Mutating an antibody Fv against an acyl carrier protein

The target was an acyl carrier protein from Bacillaceae: MNKNIKQKIDEILQEVFEIESVDESLLSRESNATWDSLKHLEIIMAIEEEFDIRFSAIEVTEVMNASDLYKIVEKKLYM

The starting Fv had these heavy (HC) and light (LC) variable domains: VH: EVQLVQSGAEVKKPGESLKISCKGSGYRFGIKRIGWVRQMPGKGLEWMGFILPAYDVINYAPSFQGQVTISADKSISTAYLQWSSLKASDTAMYYCARYSSSDDQIFISSWGQGTLVTVSS VL: DIQMTQSPSSLSASVGDRVTITCRASQSISSYLAWYQQKPGKAPKLLIYAASTLQSGVPSRFSGSGSGTDFTLTISSLQPEDFATYYCQQYSSPPYTFGQGTKVEIK

Structure prediction before any mutation:
């Protein structure tokens, strides 16, 4: 995992959720009511702008947690 | 206005090292990929790889992996292509190229003027 | 790796002719294809991206079509400034390979 990519994604998540740190195993749509549809869109749009990438509709629906973001973004940047 | 300005032509001998440069201006340098493309005399274009400077993401074409080093210095908006030991077969024109994005399309949209590298005894 | 095969390798044509150049991918690249024009001693220039989207400032006589594996660049009425070598490039997956090029010469 590229540490610079993960660090930037964590910064976006920390800002959107107003939290001090990201626990990738605990920060998820299933376990966090604050990760609602509005926050989901905010996260995706912030990541698209930061990394100059576009998520497909399928990818948007597949993101359930921070770990999914790391994997998808890293794959897209190395392509 | 996007501009990519490459370092000047080089005449080298086999075994010498070389680092050529590509300075970008007119855009946010770090968040756009910079690619390198080789064109041997009288031949077509060969994709060598790219760097995404903000995250130090580097992708090499397999035939160039281990043969060259792609790098960047964000503080001066400059990408580099480097050889530790040149061969006569490295004689070519080398272009840097900047990627653009539109929706899910990420493609080369701007080219530097090229750097001619001549390697001969 | 995805191989890109252009045809023809070269052609001779007259001003005003309709010119068609094809590019075939060894596997589907959807519409992740660009066309470039290169004149002698000059850097390549982007003509078309996304298989069919004309780059800003490129004359409307240039058009692109295709998806999947078979792609075409068309020049509807060849002009004196169009004598050049044309390259396709796939950007579906790395390495982002170019076709071998098609040289368009004046007859």
């Amino acid at each position: 995992m590229n540490k610079n990519i993960k660090q930037k994604i964590d910064e976006i998540l920390q800002e959107v959720f107003e939290i001090e740190s990201v626990d990738e195993s605990l920060l998820s749509r299933e376990s966090n009511a604050t990760w609602d549809s509005l926050k989901h869109l905010e996260i995706i749009m912030a990541i698209e702008e930061e990394f100059d990438i576009r998520f497909s509709a399928i990818e948007v629906t597949e993101v359930m947690n921070a770990s999914d973001l790391y994997k998808i973004v890293e794959k897209k940047l190395y392509m | 206005e996007v501009q990519l300005v490459q370092s000047g032509a080089e005449v080298k001998k086999p075994g010498e090292s070389l680092k050529i440069s590509c300075k970008g201006s007119g855009y946010r340098f770090g968040i756009k990929r910079i690619g390198w493309v080789r064109q041997m005399p009288g031949k077509g274009l060969e994709w060598m790889g790219f760097i995404l400077p903000a995250y130090d993401v580097i992708n090499y074409a397999p035939s160039f992996q281990g043969q060259v080093t792609i790098s960047a210095d964000k503080s001066i908006s400059t990408a580099y292509l480097q050889w530790s030991s040149l061969k006569a077969s490295d004689t070519a024109m080398y272009y840097c190229a900047r990627y653009s994005s539109s929706d899910d399309q990420i493609f080369i949209s701007s080219w530097g003027q090229g750097t001619l590298v001549t390697v001969s005894s | 790796d995805i191989q890109m095969t252009q045809s023809p390798s070269s052609l001779s044509a007259s001003v005003g002719d309709r010119v068609t150049i094809t590019c075939r991918a060894s596997q589907s690249i959807s519409s992740y294809l660009a066309w470039y024009q290169q004149k002698p001693g000059k850097a390549p220039k982007l003509l078309i991206y996304a298989a069919s989207t004309l780059q800003s400032g490129v004359p409307s006589r240039f058009s692109g079509s295709g998806s999947g594996t078979d792609f075409t660049l068309t020049i509807s009425s060849l002009q004196p400034e169009d004598f050049a070598t044309y390259y396709c490039q796939q950007y579906s997956s790395p390495p982002y390979t170019f076709g071998q090029g098609t040289k368009v010469e004046i007859k």

The site brought together the target's N-terminal region, the stretch from E50 into the following loop, and the C-terminal residues K76 to M79. HC CDR2 lay against both termini, while HC K32 formed a salt bridge and HC S101 a hydrogen bond with target D52. HC R33, HC N59 and LC Y96 hydrogen-bonded to the target's C-terminal backbone.

Numbering is sequential along each chain, and residues without HC or LC belong to the target. Each variant was built on the best design so far, called the template. All structures and binding effects were computed, and none was tested experimentally.

For binding to the target, HC F50L, HC Y55N and LC Y96G together were predicted to be very harmful. No reliable complex emerged. In the template, HC F50 covered Y78 and M79, and LC Y96 also lay against M79. HC Y55 rested on N4, I5, K8 and F51, hydrogen-bonding to E50 and, through its backbone, to N2. Three aromatic rings disappeared at once, so their contributions could not be separated.

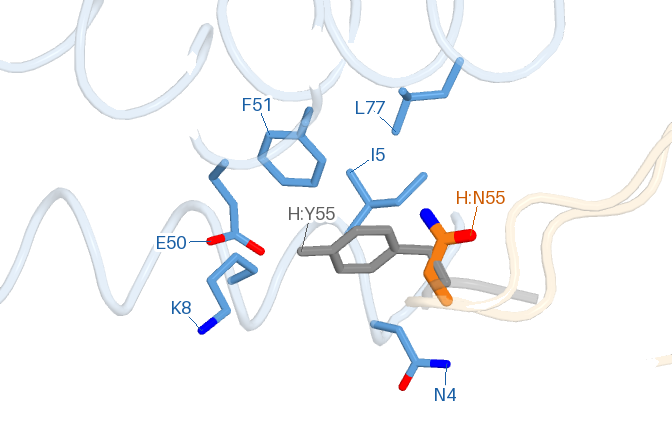
HC Y55N overlaid on the template pose near target I5, E50 and F51, with the old side chain gray, the new one orange and target residues blue. Here and below, any dashes link polar atoms that lie close in one sampled model; the text goes by what most predictions agree on, which may be fewer bonds.

Compared with the template, HC D56S left computed binding about level. Aspartate and serine both only grazed N2, suggesting that the charge at this CDR2 position mattered little. The mutation was not kept.

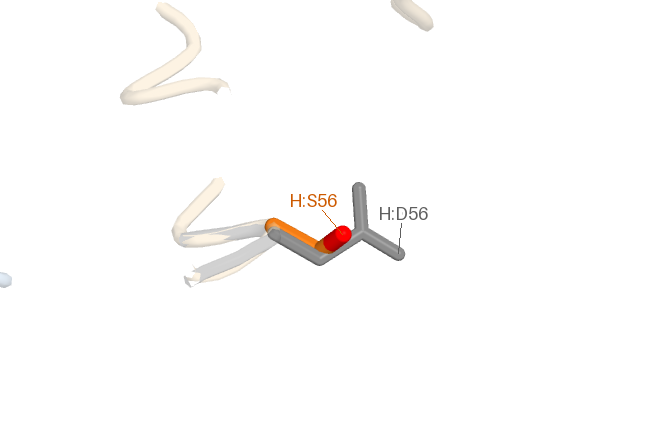
HC D56S, with no target residue close enough to be drawn.

HC Y55L counted as a heavy loss for predicted binding. The Fv no longer settled into a dependable pose. Leucine preserved hydrophobicity but lacked the flat ring that spread over I5 and F51 and a hydroxyl to offer E50. This single mutation suggested that the pocket required more than a greasy side chain.

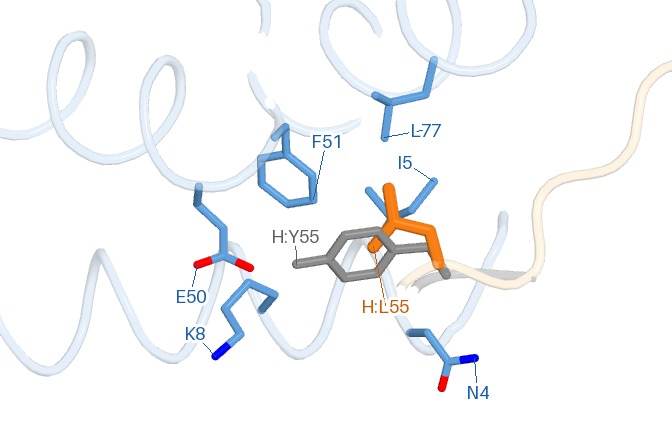
HC Y55L overlaid on the template pose near target I5, K8, E50 and F51.

The modeled outcome of HC L52E, HC Y55R and HC D104E was a large loss of target engagement. Their new contacts could not be established. Glutamate brought a charge to where HC L52 had packed against L77, and arginine replaced the tyrosine ring; either could have disturbed this largely nonpolar patch. HC D104 had only skimmed R54.

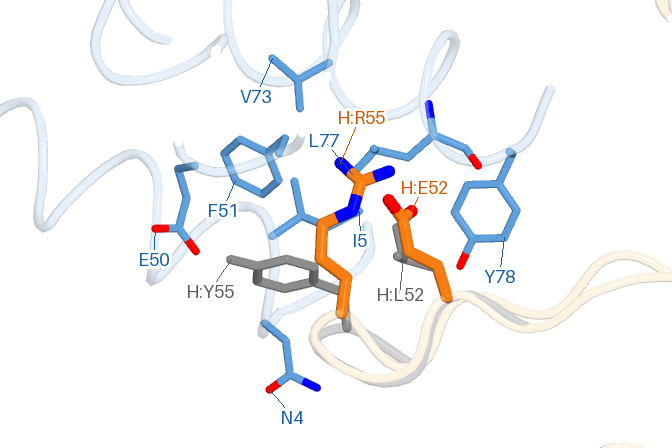
HC Y55R and HC L52E overlaid on the template pose near target I5, F51 and L77.

For binding, the combination of HC I31L, HC D103G and LC S92Y was predicted to be beneficial. All three positions were peripheral. HC residue 31 lost a faint contact with D52 but still brushed E50, while HC residue 103 and LC residue 92 remained marginally in touch with R54 and M79, respectively. These contacts did not explain the gain. The variant became the template.

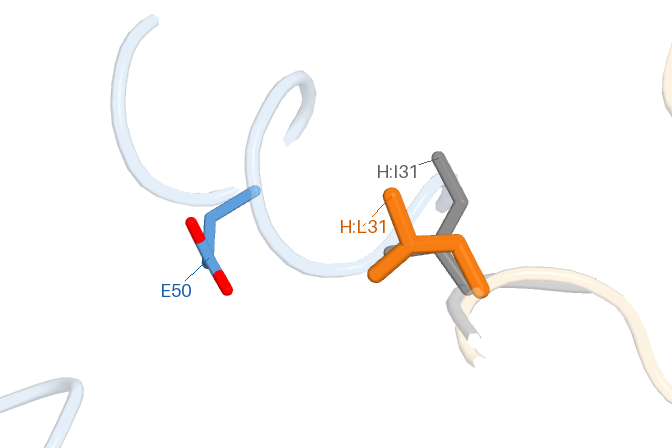
HC I31L beside target E50.

Against this template, HC N59I, HC G103K and LC Y92P were computed to be strongly negative for binding. No trustworthy pose was obtained. Isoleucine could not reproduce the side-chain hydrogen bonding available to HC N59, which had bonded to the Y78 backbone. Lysine added positive charge near R54, and proline could have distorted LC CDR3. Any of these might have been responsible.

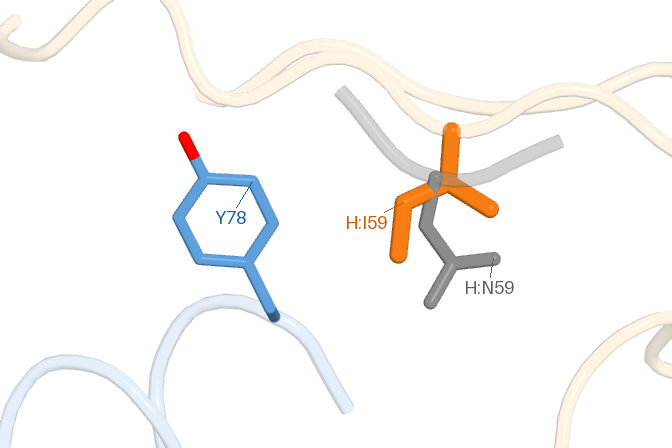
HC N59I beside target Y78.

HC R33V, HC L52W and LC Y92K together ranked as a major setback for predicted binding. The placement of the Fv became uncertain. HC R33 had hydrogen-bonded to the backbone of K76, L77 and M79, and arginine is well suited to the exposed carbonyls at the end of a helix. Valine offered no equivalent, although tryptophan crowding L77 or lysine at the LC rim could also have contributed.

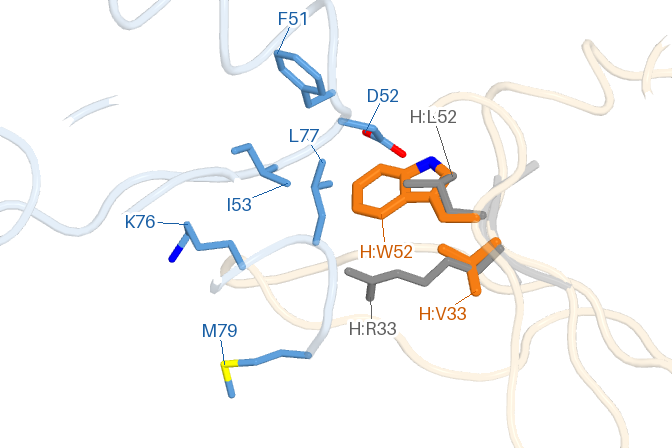
HC R33V and HC L52W overlaid on the template pose near target K76, L77 and M79.

The predicted result of HC Y55N, HC V57F and HC G103W was a steep decline in engagement. The model found no convincing complex. Losing the tyrosine might have sufficed, given the leucine result. The mutations also added bulk where HC V57 had fitted against L77 and Y78 and where HC G103 had bordered R54.

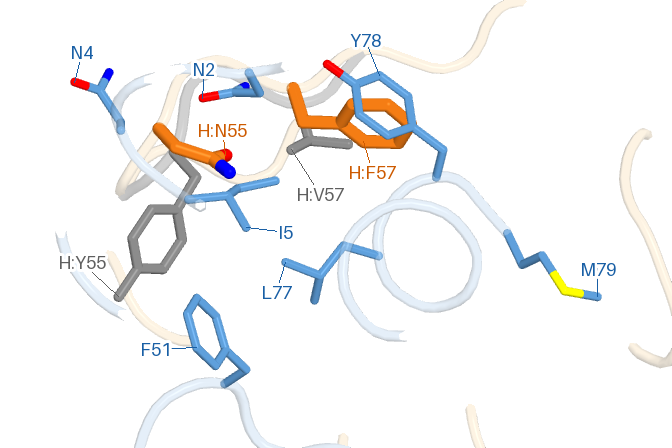
HC Y55N and HC V57F overlaid on the template pose near target I5, F51, L77 and Y78.

For binding to the target, HC Q105R was predicted to be harmful. The CDR3 glutamine had made no persistent contact, whereas arginine reached M79 and packed against it. The added contact did not account for the decline, and the template was retained.

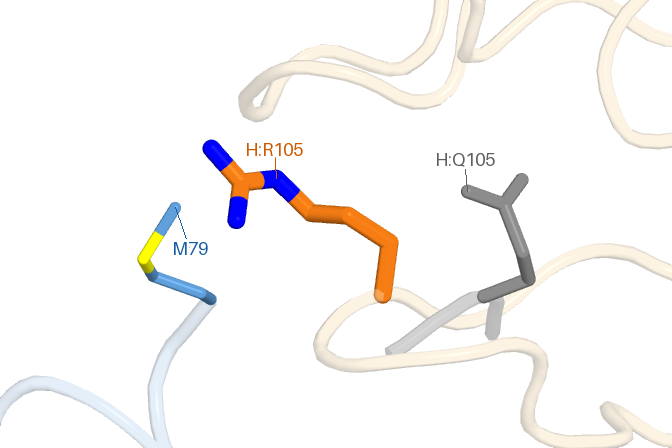
HC Q105R near target M79, with the template overlaid on the variant's pose.

Relative to the template, HC Y55D, HC V57F and LC Y96W were sharply negative for computed binding. The pose was again unresolved. Aspartate removed the ring from the I5 and F51 patch and might have been repelled by E50. The larger rings introduced near L77, Y78 and M79 were not assessed separately.

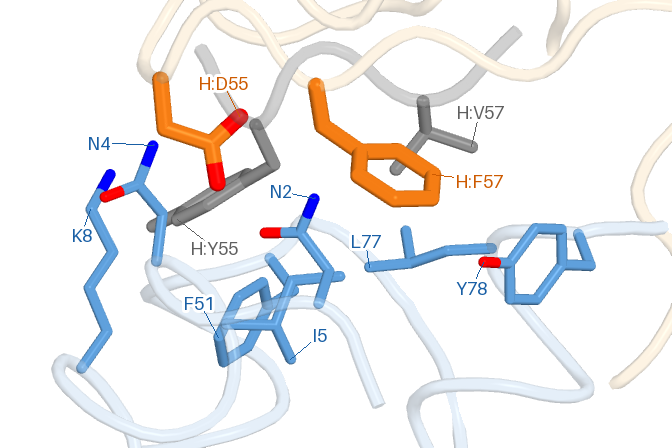
HC Y55D and HC V57F near target I5, F51, L77 and Y78.

HC L31A came out a winner for predicted binding. Leucine had only grazed E50, and alanine made no lasting contact at all. Trimming an underused hydrophobic side chain beside an acidic residue may have helped, although no new interaction explained the gain. This variant became the template.

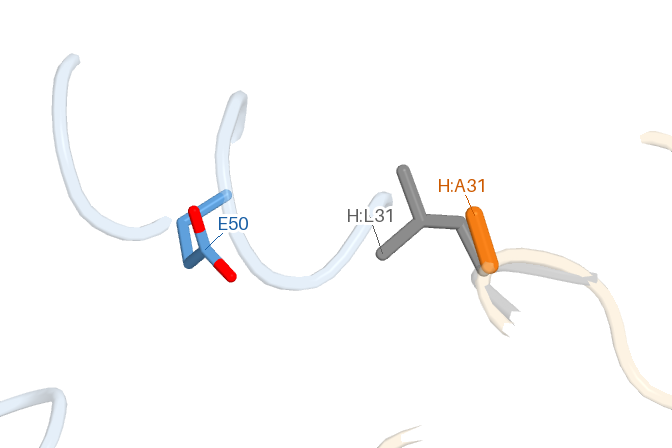
HC L31A beside target E50.

The computed outcome of HC S101H was a large loss of engagement. Histidine nevertheless kept the hydrogen bond that serine had made to D52, and both it and HC K32 now packed against that residue. The contacts gave no reason for the loss, though the larger side chain may have strained CDR3 in this template.

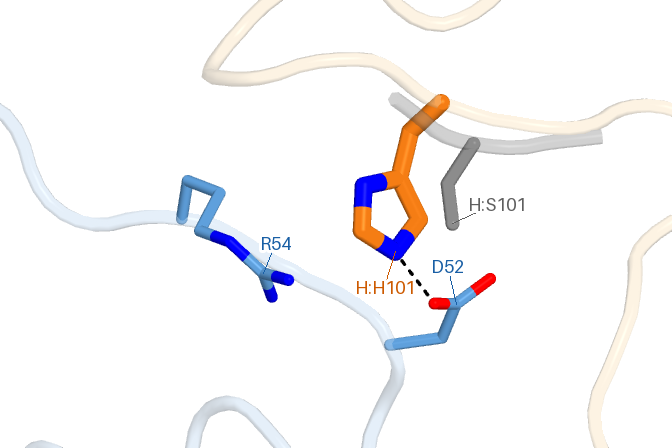
HC S101H near target D52 and R54.

For binding, HC F50G was predicted to be severely harmful. No credible pose remained. Glycine removed the entire side chain that had supported Y78 and M79, probably leaving a cavity beneath the target's C terminus. The earlier failure of the variant containing HC F50L was consistent with a need for the ring.

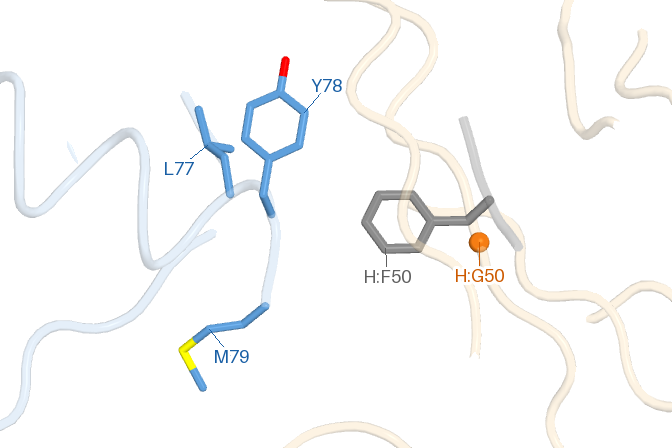
HC F50G near target L77, Y78 and M79.

Compared with the template, HC S101H, HC S102G and HC Q105R together were positive for computed binding. Histidine now hydrogen-bonded to both the side chain and backbone of D52 and packed along D52, I53 and R54. HC R33 gained a salt bridge and a backbone hydrogen bond with D52, and HC D104 met S56. HC R105 lay against M79, albeit near the like-charged K76, while HC L52 lost its packing on L77 and HC Y55 its packing on K8.

Two of these mutations had been unfavorable alone. HC residue 102 had no steady target contact before or after, but glycine there may have let the loop accommodate the larger neighbors. That idea was not tested in isolation, and all three mutations entered the template.

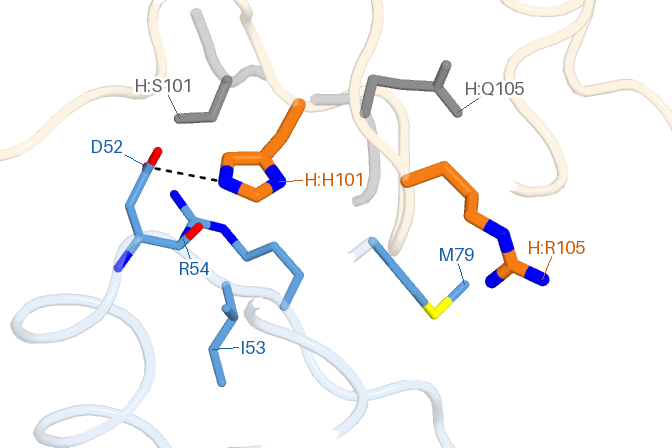
HC S101H and HC Q105R near target D52, I53, R54 and M79.

HC H101G ranked as a large loss for predicted binding. The complex could no longer be placed with confidence. Glycine removed the ring that had lain along D52 to R54, leaving no side chain to bond to D52 as both serine and histidine had done. Adjacent glycines may also have made the loop too flexible.

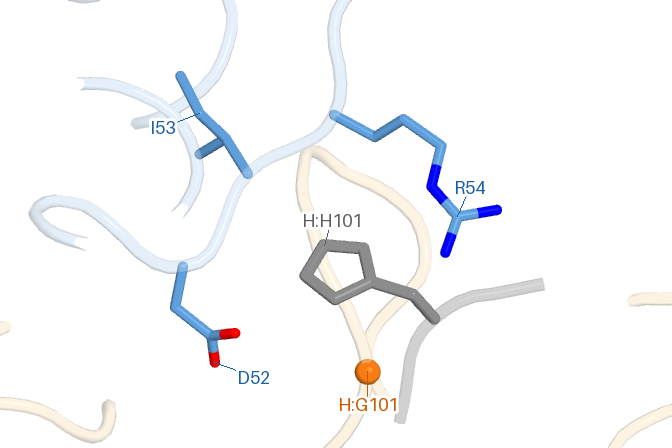
HC H101G near target D52, I53 and R54.

The best design carried HC I31A, HC S101H, HC S102G, HC D103G, HC Q105R and LC S92Y. Its predicted binding was far better than that of the starting Fv, and its interface was modeled with confidence.

Its sequence was: VH: EVQLVQSGAEVKKPGESLKISCKGSGYRFGAKRIGWVRQMPGKGLEWMGFILPAYDVINYAPSFQGQVTISADKSISTAYLQWSSLKASDTAMYYCARYSHGGDRIFISSWGQGTLVTVSS VL: DIQMTQSPSSLSASVGDRVTITCRASQSISSYLAWYQQKPGKAPKLLIYAASTLQSGVPSRFSGSGSGTDFTLTISSLQPEDFATYYCQQYYSPPYTFGQGTKVEIK

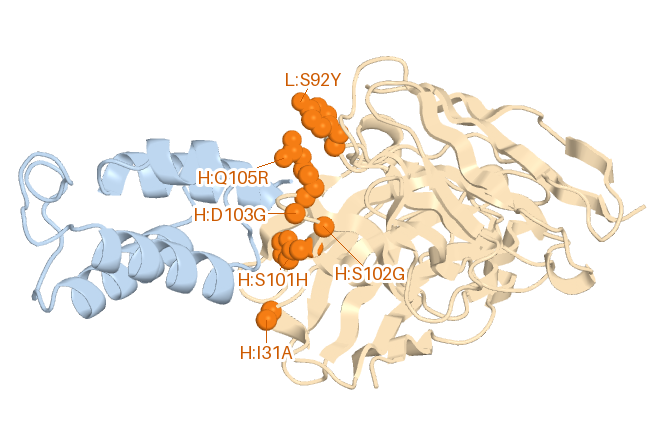
The final complex, with the target pale blue, the Fv pale orange and side chains that differ from the start shown as orange spheres.

For this target, the predictions favored aromatic side chains at two anchors: HC Y55 against I5 and F51, with a hydrogen bond to E50, and HC F50 beneath Y78 and M79. Around them, the best design retained a compact HC V57 against L77 and Y78 and the polar HC R33 and HC N59 along the C-terminal backbone, although these were changed only in combinations. Target D52 was met by positive charges at HC K32 and HC R33 and by a hydrogen-bonding side chain at HC position 101, where histidine was favored only alongside HC G102 and HC R105. At the rim, alanine was preferred to leucine at HC position 31. The predictions argued against removing either aromatic anchor, stripping the side chain from HC position 101, or enlarging single CDR3 residues merely to add contacts.